Mutating a minibinder against a Patescibacteria nuclease domain

The target is a Phage-Barnase-EndoU-ColicinE5/D-RelE like nuclease 3 domain-containing protein from the Patescibacteria group.

Target sequence: MLQLTDEQFDKLKSNSEELYKSIGEIYCPYFKEKIVFNAKGLEHLKFKSKNHARSRDDQYIRLKLLHLAPKILELSKTIQGFSERKIFELNRSNHRNEKILVDVNYYEFVAVLEEVRVRIIIKKVGTAPKYFWSIIPHWKVDKITGKRKMNYGNPEDD

Starting binder: MLTAKELLDYMEKEGYKSVDVITEDGHELTLYYNAEKGDAALYYNKDGKAIEVFDSEDDAELEDVSLEDLSDEEAKEWIVEEIEEYGDFEVQ

A model of the two together, with the target as the first chain:
Amino acid sequence: MLQLTDEQFDKLKSNSEELYKSIGEIYCPYFKEKIVFNAKGLEHLKFKSKNHARSRDDQYIRLKLLHLAPKILELSKTIQGFSERKIFELNRSNHRNEKILVDVNYYEFVAVLEEVRVRIIIKKVGTAPKYFWSIIPHWKVDKITGKRKMNYGNPEDD
Amino acid sequence: MLTAKELLDYMEKEGYKSVDVITEDGHELTLYYNAEKGDAALYYNKDGKAIEVFDSEDDAELEDVSLEDLSDEEAKEWIVEEIEEYGDFEVQ
């Protein structure tokens, strides 16, 4: 558990939200297009789902790393992971709400910057623009204790 | 109709590891839930095909949820929250 006062945490959170809103869009060489930092990505730093806020520690870690995301993405020429699936999404365009099946893509970037190894997820739903979804430390599991620990290794050495 | 939580509770009580359900929107789904392992998967059934729309292990990684740091109850709560996005369920 991180040892922040409520005031220290609130200040970090406010500063990080201001930073996030200032990013807007970042050109990513791998995609050869811009990635959007929209409201969905900002909410996902704070909530793991609509009704379940992340713990303060989990929020703190992500907010602390946020500034690395645009820096890494604008330099990224490769990805480290890709996943496709289908989900139901609310369709609001027919004078009523209904769920329709759409394609979802997740793109994973892993990099070391400022001596921190991080994992960035970019999400694309249907035909909408790609957007920032997540940044987290690239954990590895201590095989003796079974607990997460920070992974400072270069992804090229995996 | 059952909420997602009531559905998982029902499956645990009855010892079912899978159920066929229909949502409020009329979508036919199959829910797999293993309380002992703390995992679940949800499939949309249409025209004789099953389309995976949720898998707790795969989606935890993609949705930035560290399951190994969750208690069994926290993992169940997360699964409930993910599948409740599909609405309430009528067990078949």
């Amino acid at each position: 558990m991180l040892q922040l006062t409520d005031e220290q945490f609130d200040k970090l959170k406010s500063n990080s939200e201001e930073l996030y809103k200032s990013i807007g869009e970042i050109y990513c060489p791998y995609f050869k297009e811009k990635i959007v930092f929209n409201a969905k990505g900002l909410e996902h730093l704070k909530f793991k789902s609509k009704n379940h806020a992340r713990s303060r520690d989990d929020q703190y870690i992500r907010l602390k790393l946020l500034h690395l995301a645009p820096k890494i993405l604008e330099l990224s020429k490769t990805i480290q992971g890709f996943s496709e699936r289908k989900i139901f999404e609310l369709n609001r365009s027919n004078h009523r709400n209904e769920k329709i099946l759409v394609d979802v893509n997740y793109y994973e970037f892993v990099a070391v910057l400022e001596e921190v190894r991080v994992r960035i997820i970019i999400k694309k739903v249907g035909t909408a623009p790609k957007y920032f979804w997540s940044i987290i430390p690239h954990w590895k599991v201590d095989k003796i204790t079974g607990k997460r620990k920070m992974n400072y290794g270069n992804p090229e050495d995996d | 109709m059952l909420t997602a939580k009531e559905l998982l509770d029902y499956m645990e009580k009855e010892g079912y590891k899978s159920v066929d359900v229909i949502t409020e929107d009329g979508h036919e789904l199959t829910l797999y839930y293993n309380a002992e392992k703390g995992d679940a998967a949800l499939y949309y059934n249409k025209d004789g095909k099953a389309i995976e729309v949720f898998d707790s292990e795969d989606d935890a990684e993609l949705e930035d949820v560290s399951l190994e740091d969750l208690s069994d109850e926290e993992a169940k709560e997360w699964i409930v929250e993910e599948i409740e996005e599909y609405g309430d369920f009528e067990v078949q």

Every binding outcome here is predicted from a computed structure of the complex, and nothing is measured.

The first trial is L62->M. Binder L62 rests against target S83 and Y106 and makes a backbone hydrogen bond to W133. Compared with the starting design, the mutation produces looser predicted binding. The variant has no reliable pose, so its contacts are unknown, but branched leucine may fill this spot better than flexible methionine. The start remains the template, meaning the best design so far, on which each trial is built.

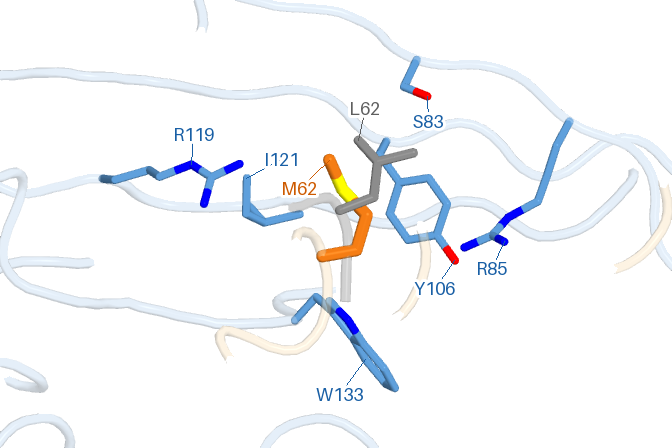
L62->M near target S83, Y106 and W133, with the old side chain gray, the new one orange and target residues blue. In every panel, a dashed line is a polar contact in that particular model; some don't hold up in repeat predictions, and the text doesn't count them.

Next is V53->I, at a binder strand position that leans on target F88. The prediction is that it makes the binder hold the target about as well as before. Isoleucine reaches target K86 as well as F88, while binder E85 loses its salt bridge to target K50. The gain and loss may offset each other, and the template keeps valine.

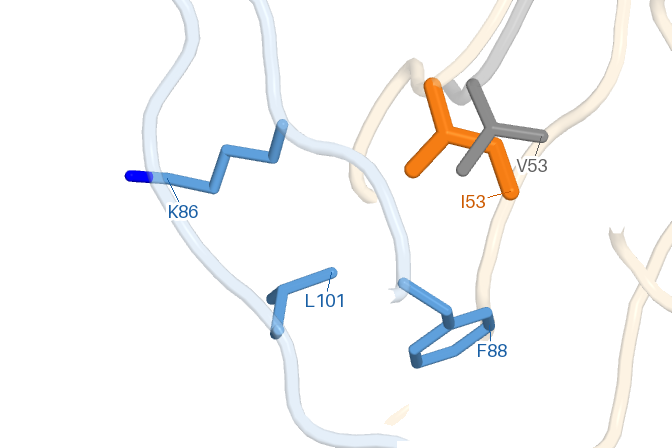
V53->I beside target K86, F88 and L101.

L29->S and E81->N come together. Binder L29 only grazes target F88, whereas E81, on the third helix, hydrogen bonds to target S49, H52 and the backbone of N51. In the model, the pair appears to compromise binding severely, and no dependable pose emerges. Asparagine may be too short for those bonds, or serine may destabilize the binder's strand. The effects cannot be separated, and both mutations are dropped.

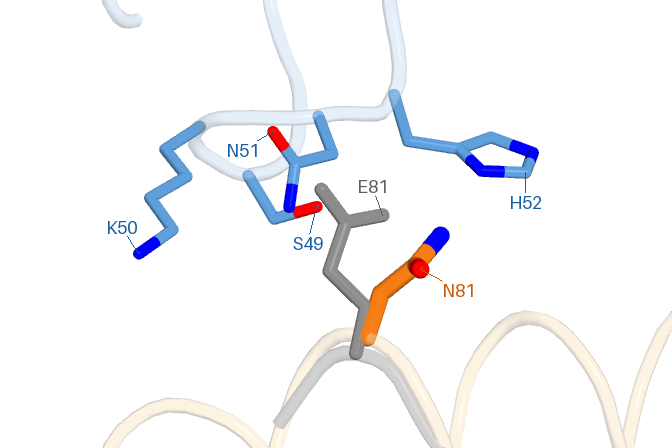
E81->N laid onto the template's pose, with target S49, K50, N51 and H52.

Another pair is D64->Q with G87->E. Binder loop residue D64 forms salt bridges with target R54 and R62, hydrogen bonds to S134 and lies against I136, while G87 just brushes target K99. Relative to the template, these mutations produce far looser predicted binding. The variant cannot be placed with confidence and is discarded. Losing a negative charge beside the arginines is a plausible cause, though replacing a loop glycine could also strain the backbone.

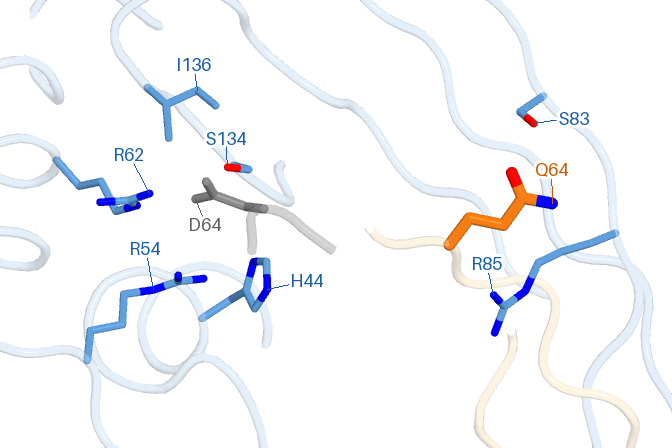
D64->Q laid onto the template's pose, with target R54, R62, S134 and I136.

D64->K, on its own, reverses the charge facing target R54 and R62. It is predicted to make the design bind much worse. There is no trustworthy pose to inspect, but lysine would be expected to trade the salt bridges for repulsion from the arginines. Aspartate stays.

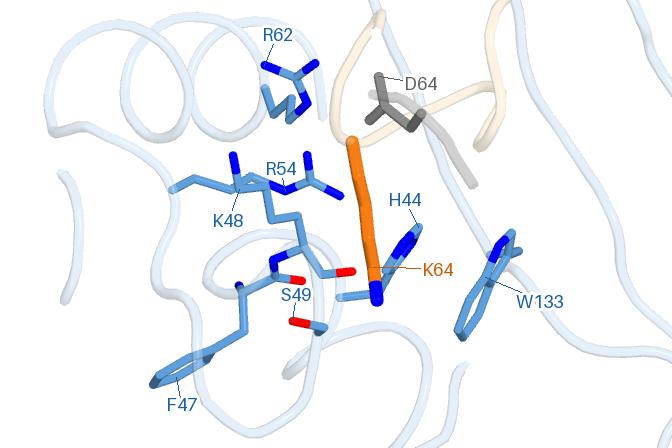
D64->K laid onto the template's pose, with target H44, K48, R54 and R62.

One position earlier comes E63->M. Binder E63 has a salt bridge to target K123, a hydrogen bond to Y106, contact with W133 and a backbone hydrogen bond to H44. By the calculation, the mutation appears roughly neutral. Methionine keeps only the backbone bond. Elsewhere, binder E52 gains a salt bridge to target R85, and binder E85 loses its bridge to target K50. The new bridge may help compensate, but the contacts do not fully explain the tolerance. The template is unchanged.

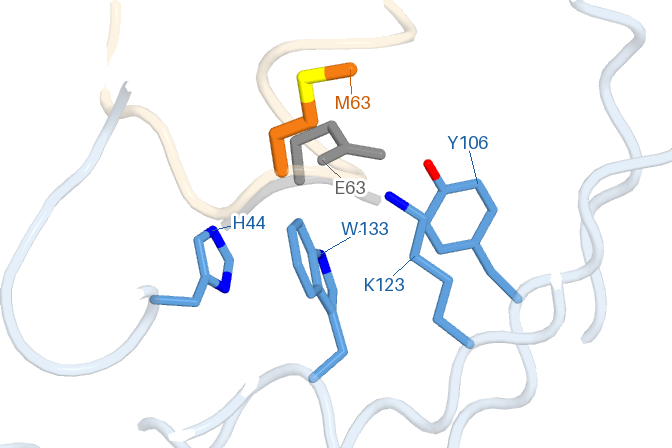
E63->M among target H44, Y106, K123 and W133.

Y44->Q replaces a binder strand tyrosine that lies against target F88. Set against the template, it produces looser predicted binding, with no well-defined pose. Glutamine probably cannot offer the phenylalanine the broad, flat surface that an aromatic ring does, and Y44 is retained.

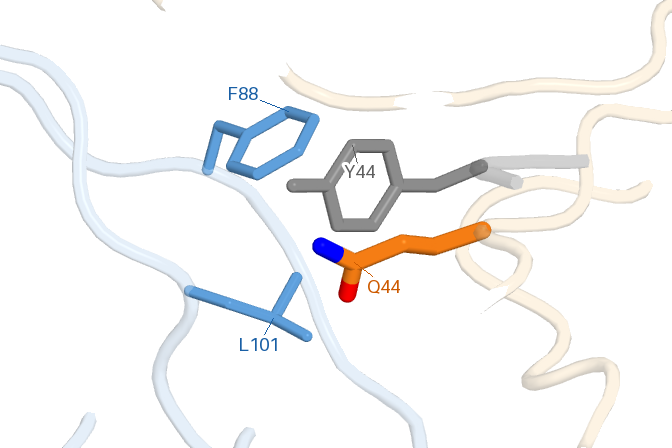
Y44->Q next to target F88 and L101.

The next trial combines I51->F and D64->E. Binder I51 sits at the fringe of target K86 and L101, and D64 pairs with target R54 and R62. Together the mutations are predicted to make the design bind far worse, and its placement is uncertain. Glutamate preserves the charge, so its extra length may misalign the salt bridges, or the bulky phenylalanine may crowd its surroundings. Neither is tested alone, and neither is kept.

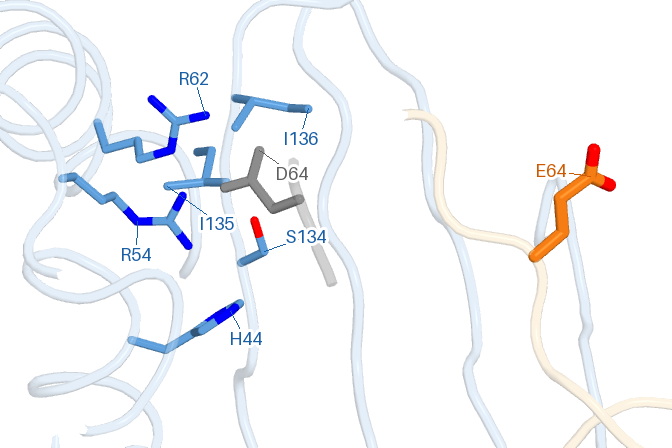
D64->E laid onto the template's pose, with target R54, R62, S134 and I136.

D64->F puts an aromatic ring where the binder's aspartate meets target R54, R62, S134 and I136. In the model, it appears to compromise binding heavily, leaving no convincing pose. Since an uncharged replacement also fares badly, repulsion is probably only part of the problem with lysine. The site seems to need the small carboxylate itself, which the template keeps.

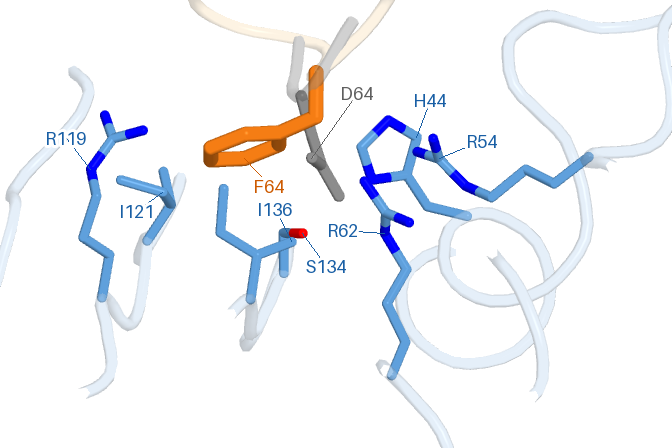
D64->F with target H44, R54, R62, S134 and I136.

Y86->N changes a tyrosine on the binder's third helix that rests on target F88. Compared with the template, it produces tighter predicted binding. Asparagine only skims target F88 and K99, but binder H27 now contacts K99, and binder E52 and E84 form salt bridges with target R85 and K50, respectively. Binder E81 loses its bond to the backbone of target N51. Removing the large ring may let other residues settle against the target. This variant becomes the template.

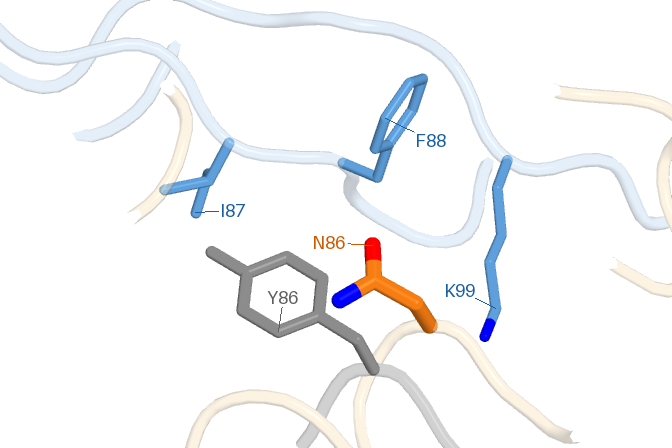
Y86->N beside target I87, F88 and K99.

E63->M is now tried with N86 in place. Here binder E63 has its earlier contacts with target H44, Y106, K123 and W133, and also presses against Y106. The mutation is predicted to make this design bind worse. Again only the backbone bond to H44 survives, although binder E81 regains its bond to the target N51 backbone. The E52 salt bridge that may have compensated earlier is already in this template, which could explain why the same mutation now has a cost. E63 stays.

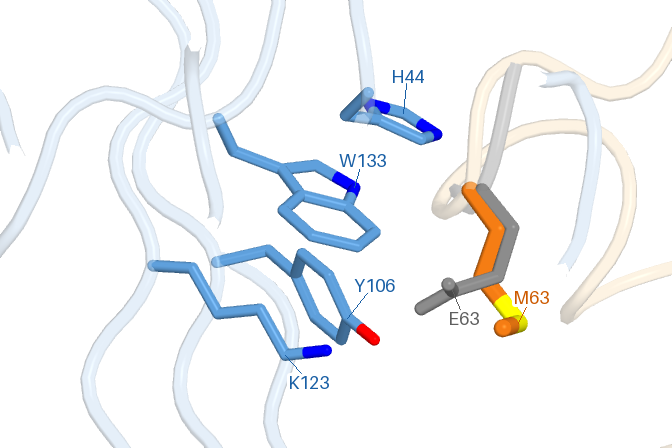
E63->M with target H44, Y106, K123 and W133.

L70->M alters a binder loop residue that hardly reaches target K48. By the calculation, it appears to boost binding. Methionine lies against K48, and binder E81 recovers its bond to the target N51 backbone, while binder D64 loses some packing with target R54. Lysine has a long hydrocarbon stem beneath its charge, and the longer methionine probably reaches it more easily. M70 joins N86 in the template.

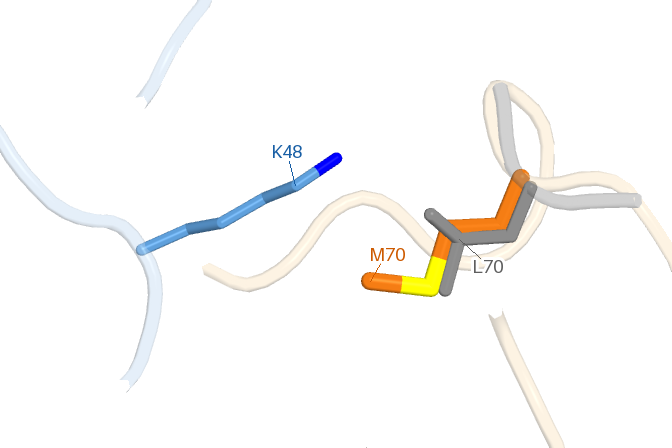
L70->M next to target K48.

S66->W enlarges a binder loop residue in marginal contact with target R148. Relative to the template, it produces looser predicted binding. Tryptophan meets target W139 and binder E63 gains a hydrogen bond to target W133, but binder E81 loses its bond to the target N51 backbone. The contacts alone do not explain the result, though the ring may distort the loop carrying D64. Serine is kept.

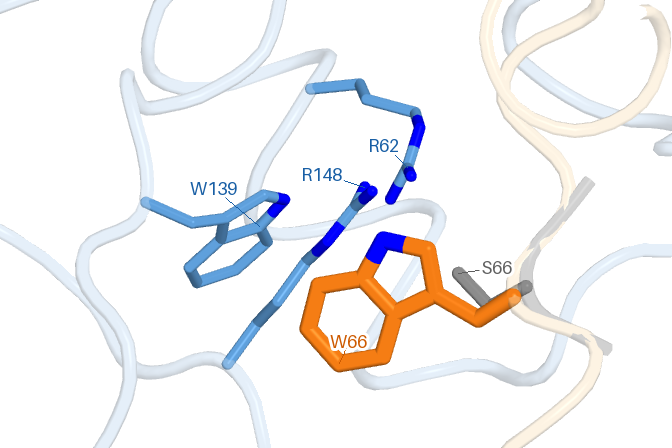
S66->W near target R62, W139 and R148.

H27->N and E85->Y are tried together. Binder H27 touches target F88 and K99, while E85 has a salt bridge to target K50 and a backbone hydrogen bond to K99. The pair is predicted to make the design bind worse. N27 retains only F88, and Y85 keeps the backbone bond but exchanges the salt bridge for contact with F88. Binder D25 switches from bonding the target K99 backbone to a salt bridge with it, and binder I51 leaves target L101. Lost packing may matter, but neither mutation can be singled out, and both are dropped.

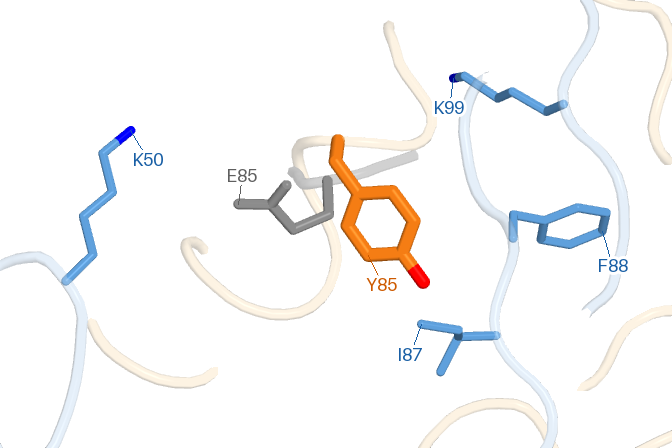
E85->Y among target K50, I87, F88 and K99.

D64->K returns on the current template, where the aspartate still pairs with target R54 and R62 and touches S134 and I136. In the model, it again appears to compromise binding severely, with no reliable pose. N86 and M70 apparently cannot make up for reversing this charge, so the template stands.

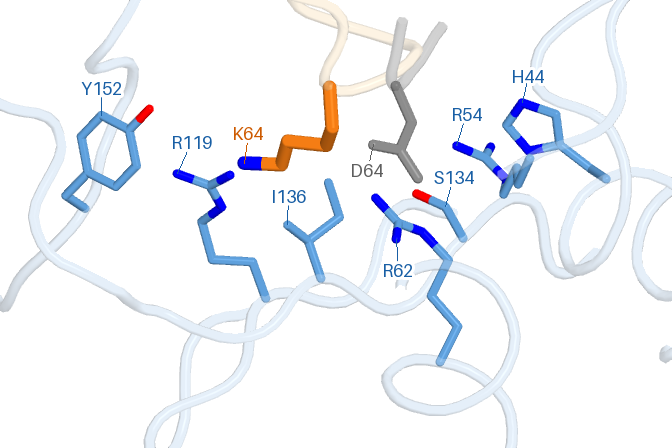
D64->K laid onto the template's pose, with target R54, R62, S134 and I136.

V53->L is paired with D58->I. In this template binder V53 contacts target K86, and D58, on the second helix, scarcely meets target R85. Compared with the template, the pair produces much tighter predicted binding. L53 spans target K86 and F88, and I58 lies along R85. Binder N86 gains a backbone hydrogen bond to target K99 as binder D25 loses its bond there. Broader nonpolar contact is a likely reason, though the credit cannot be divided between the mutations. Both are carried forward.

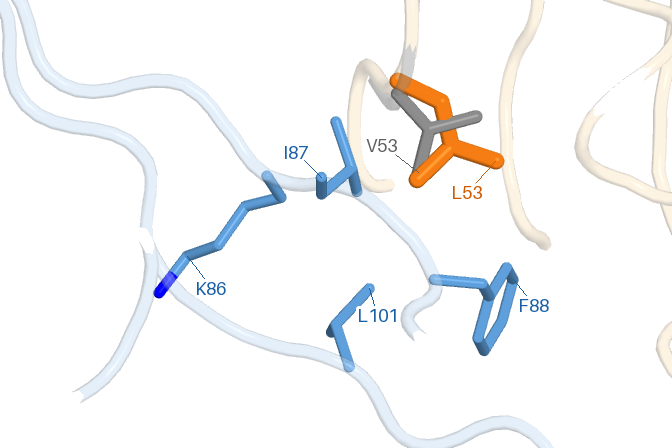
V53->L beside target K86, I87, F88 and L101.

The best design overall carries V53->L, D58->I, L70->M and Y86->N. It is predicted to bind far better than the start, and its interface is modelled with confidence.

Final binder: MLTAKELLDYMEKEGYKSVDVITEDGHELTLYYNAEKGDAALYYNKDGKAIELFDSEIDAELEDVSLEDMSDEEAKEWIVEEIEENGDFEVQ

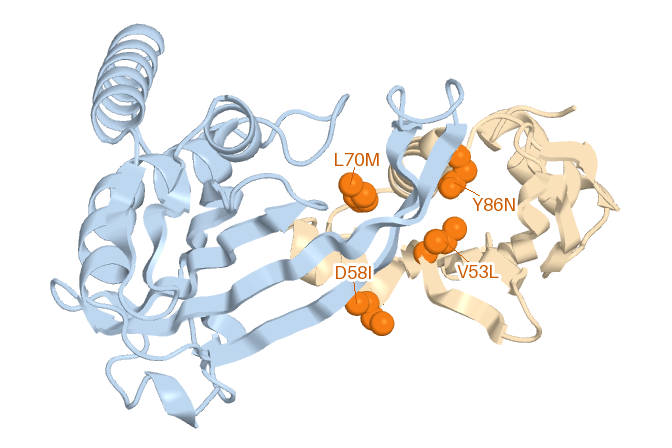
The whole final complex, with the target pale blue, the binder pale orange and side chains that differ from the start as orange spheres.

The predictions favor a binder that meets this target's basic residues with well-placed acids. The clearest case is binder D64, facing target R54 and R62, where every variant that replaces the aspartate fares far worse. Glutamate is the safer choice at binder 63, against target Y106 and K123. In the final model, binder E52 and D59 also pair with target R85, E61 pairs with target R119, and E81 hydrogen bonds to the target loop from S49 to H52, although no trial isolates these.

Around those charges, the predictions favor fitted nonpolar contact: binder L62 against target S83 and Y106, aromatic Y44 against target F88, M70 against target K48, and L53 and I58, taken together, over target R85, K86 and F88. At binder 86, the smaller, polar asparagine is preferred to tyrosine.

They argue against a positive or aromatic side chain at binder 64, methionine at 62, glutamine at 44 and tryptophan at 66. An added contact does not by itself mean tighter predicted binding, and a mutation tolerated in one template needs checking again in the next.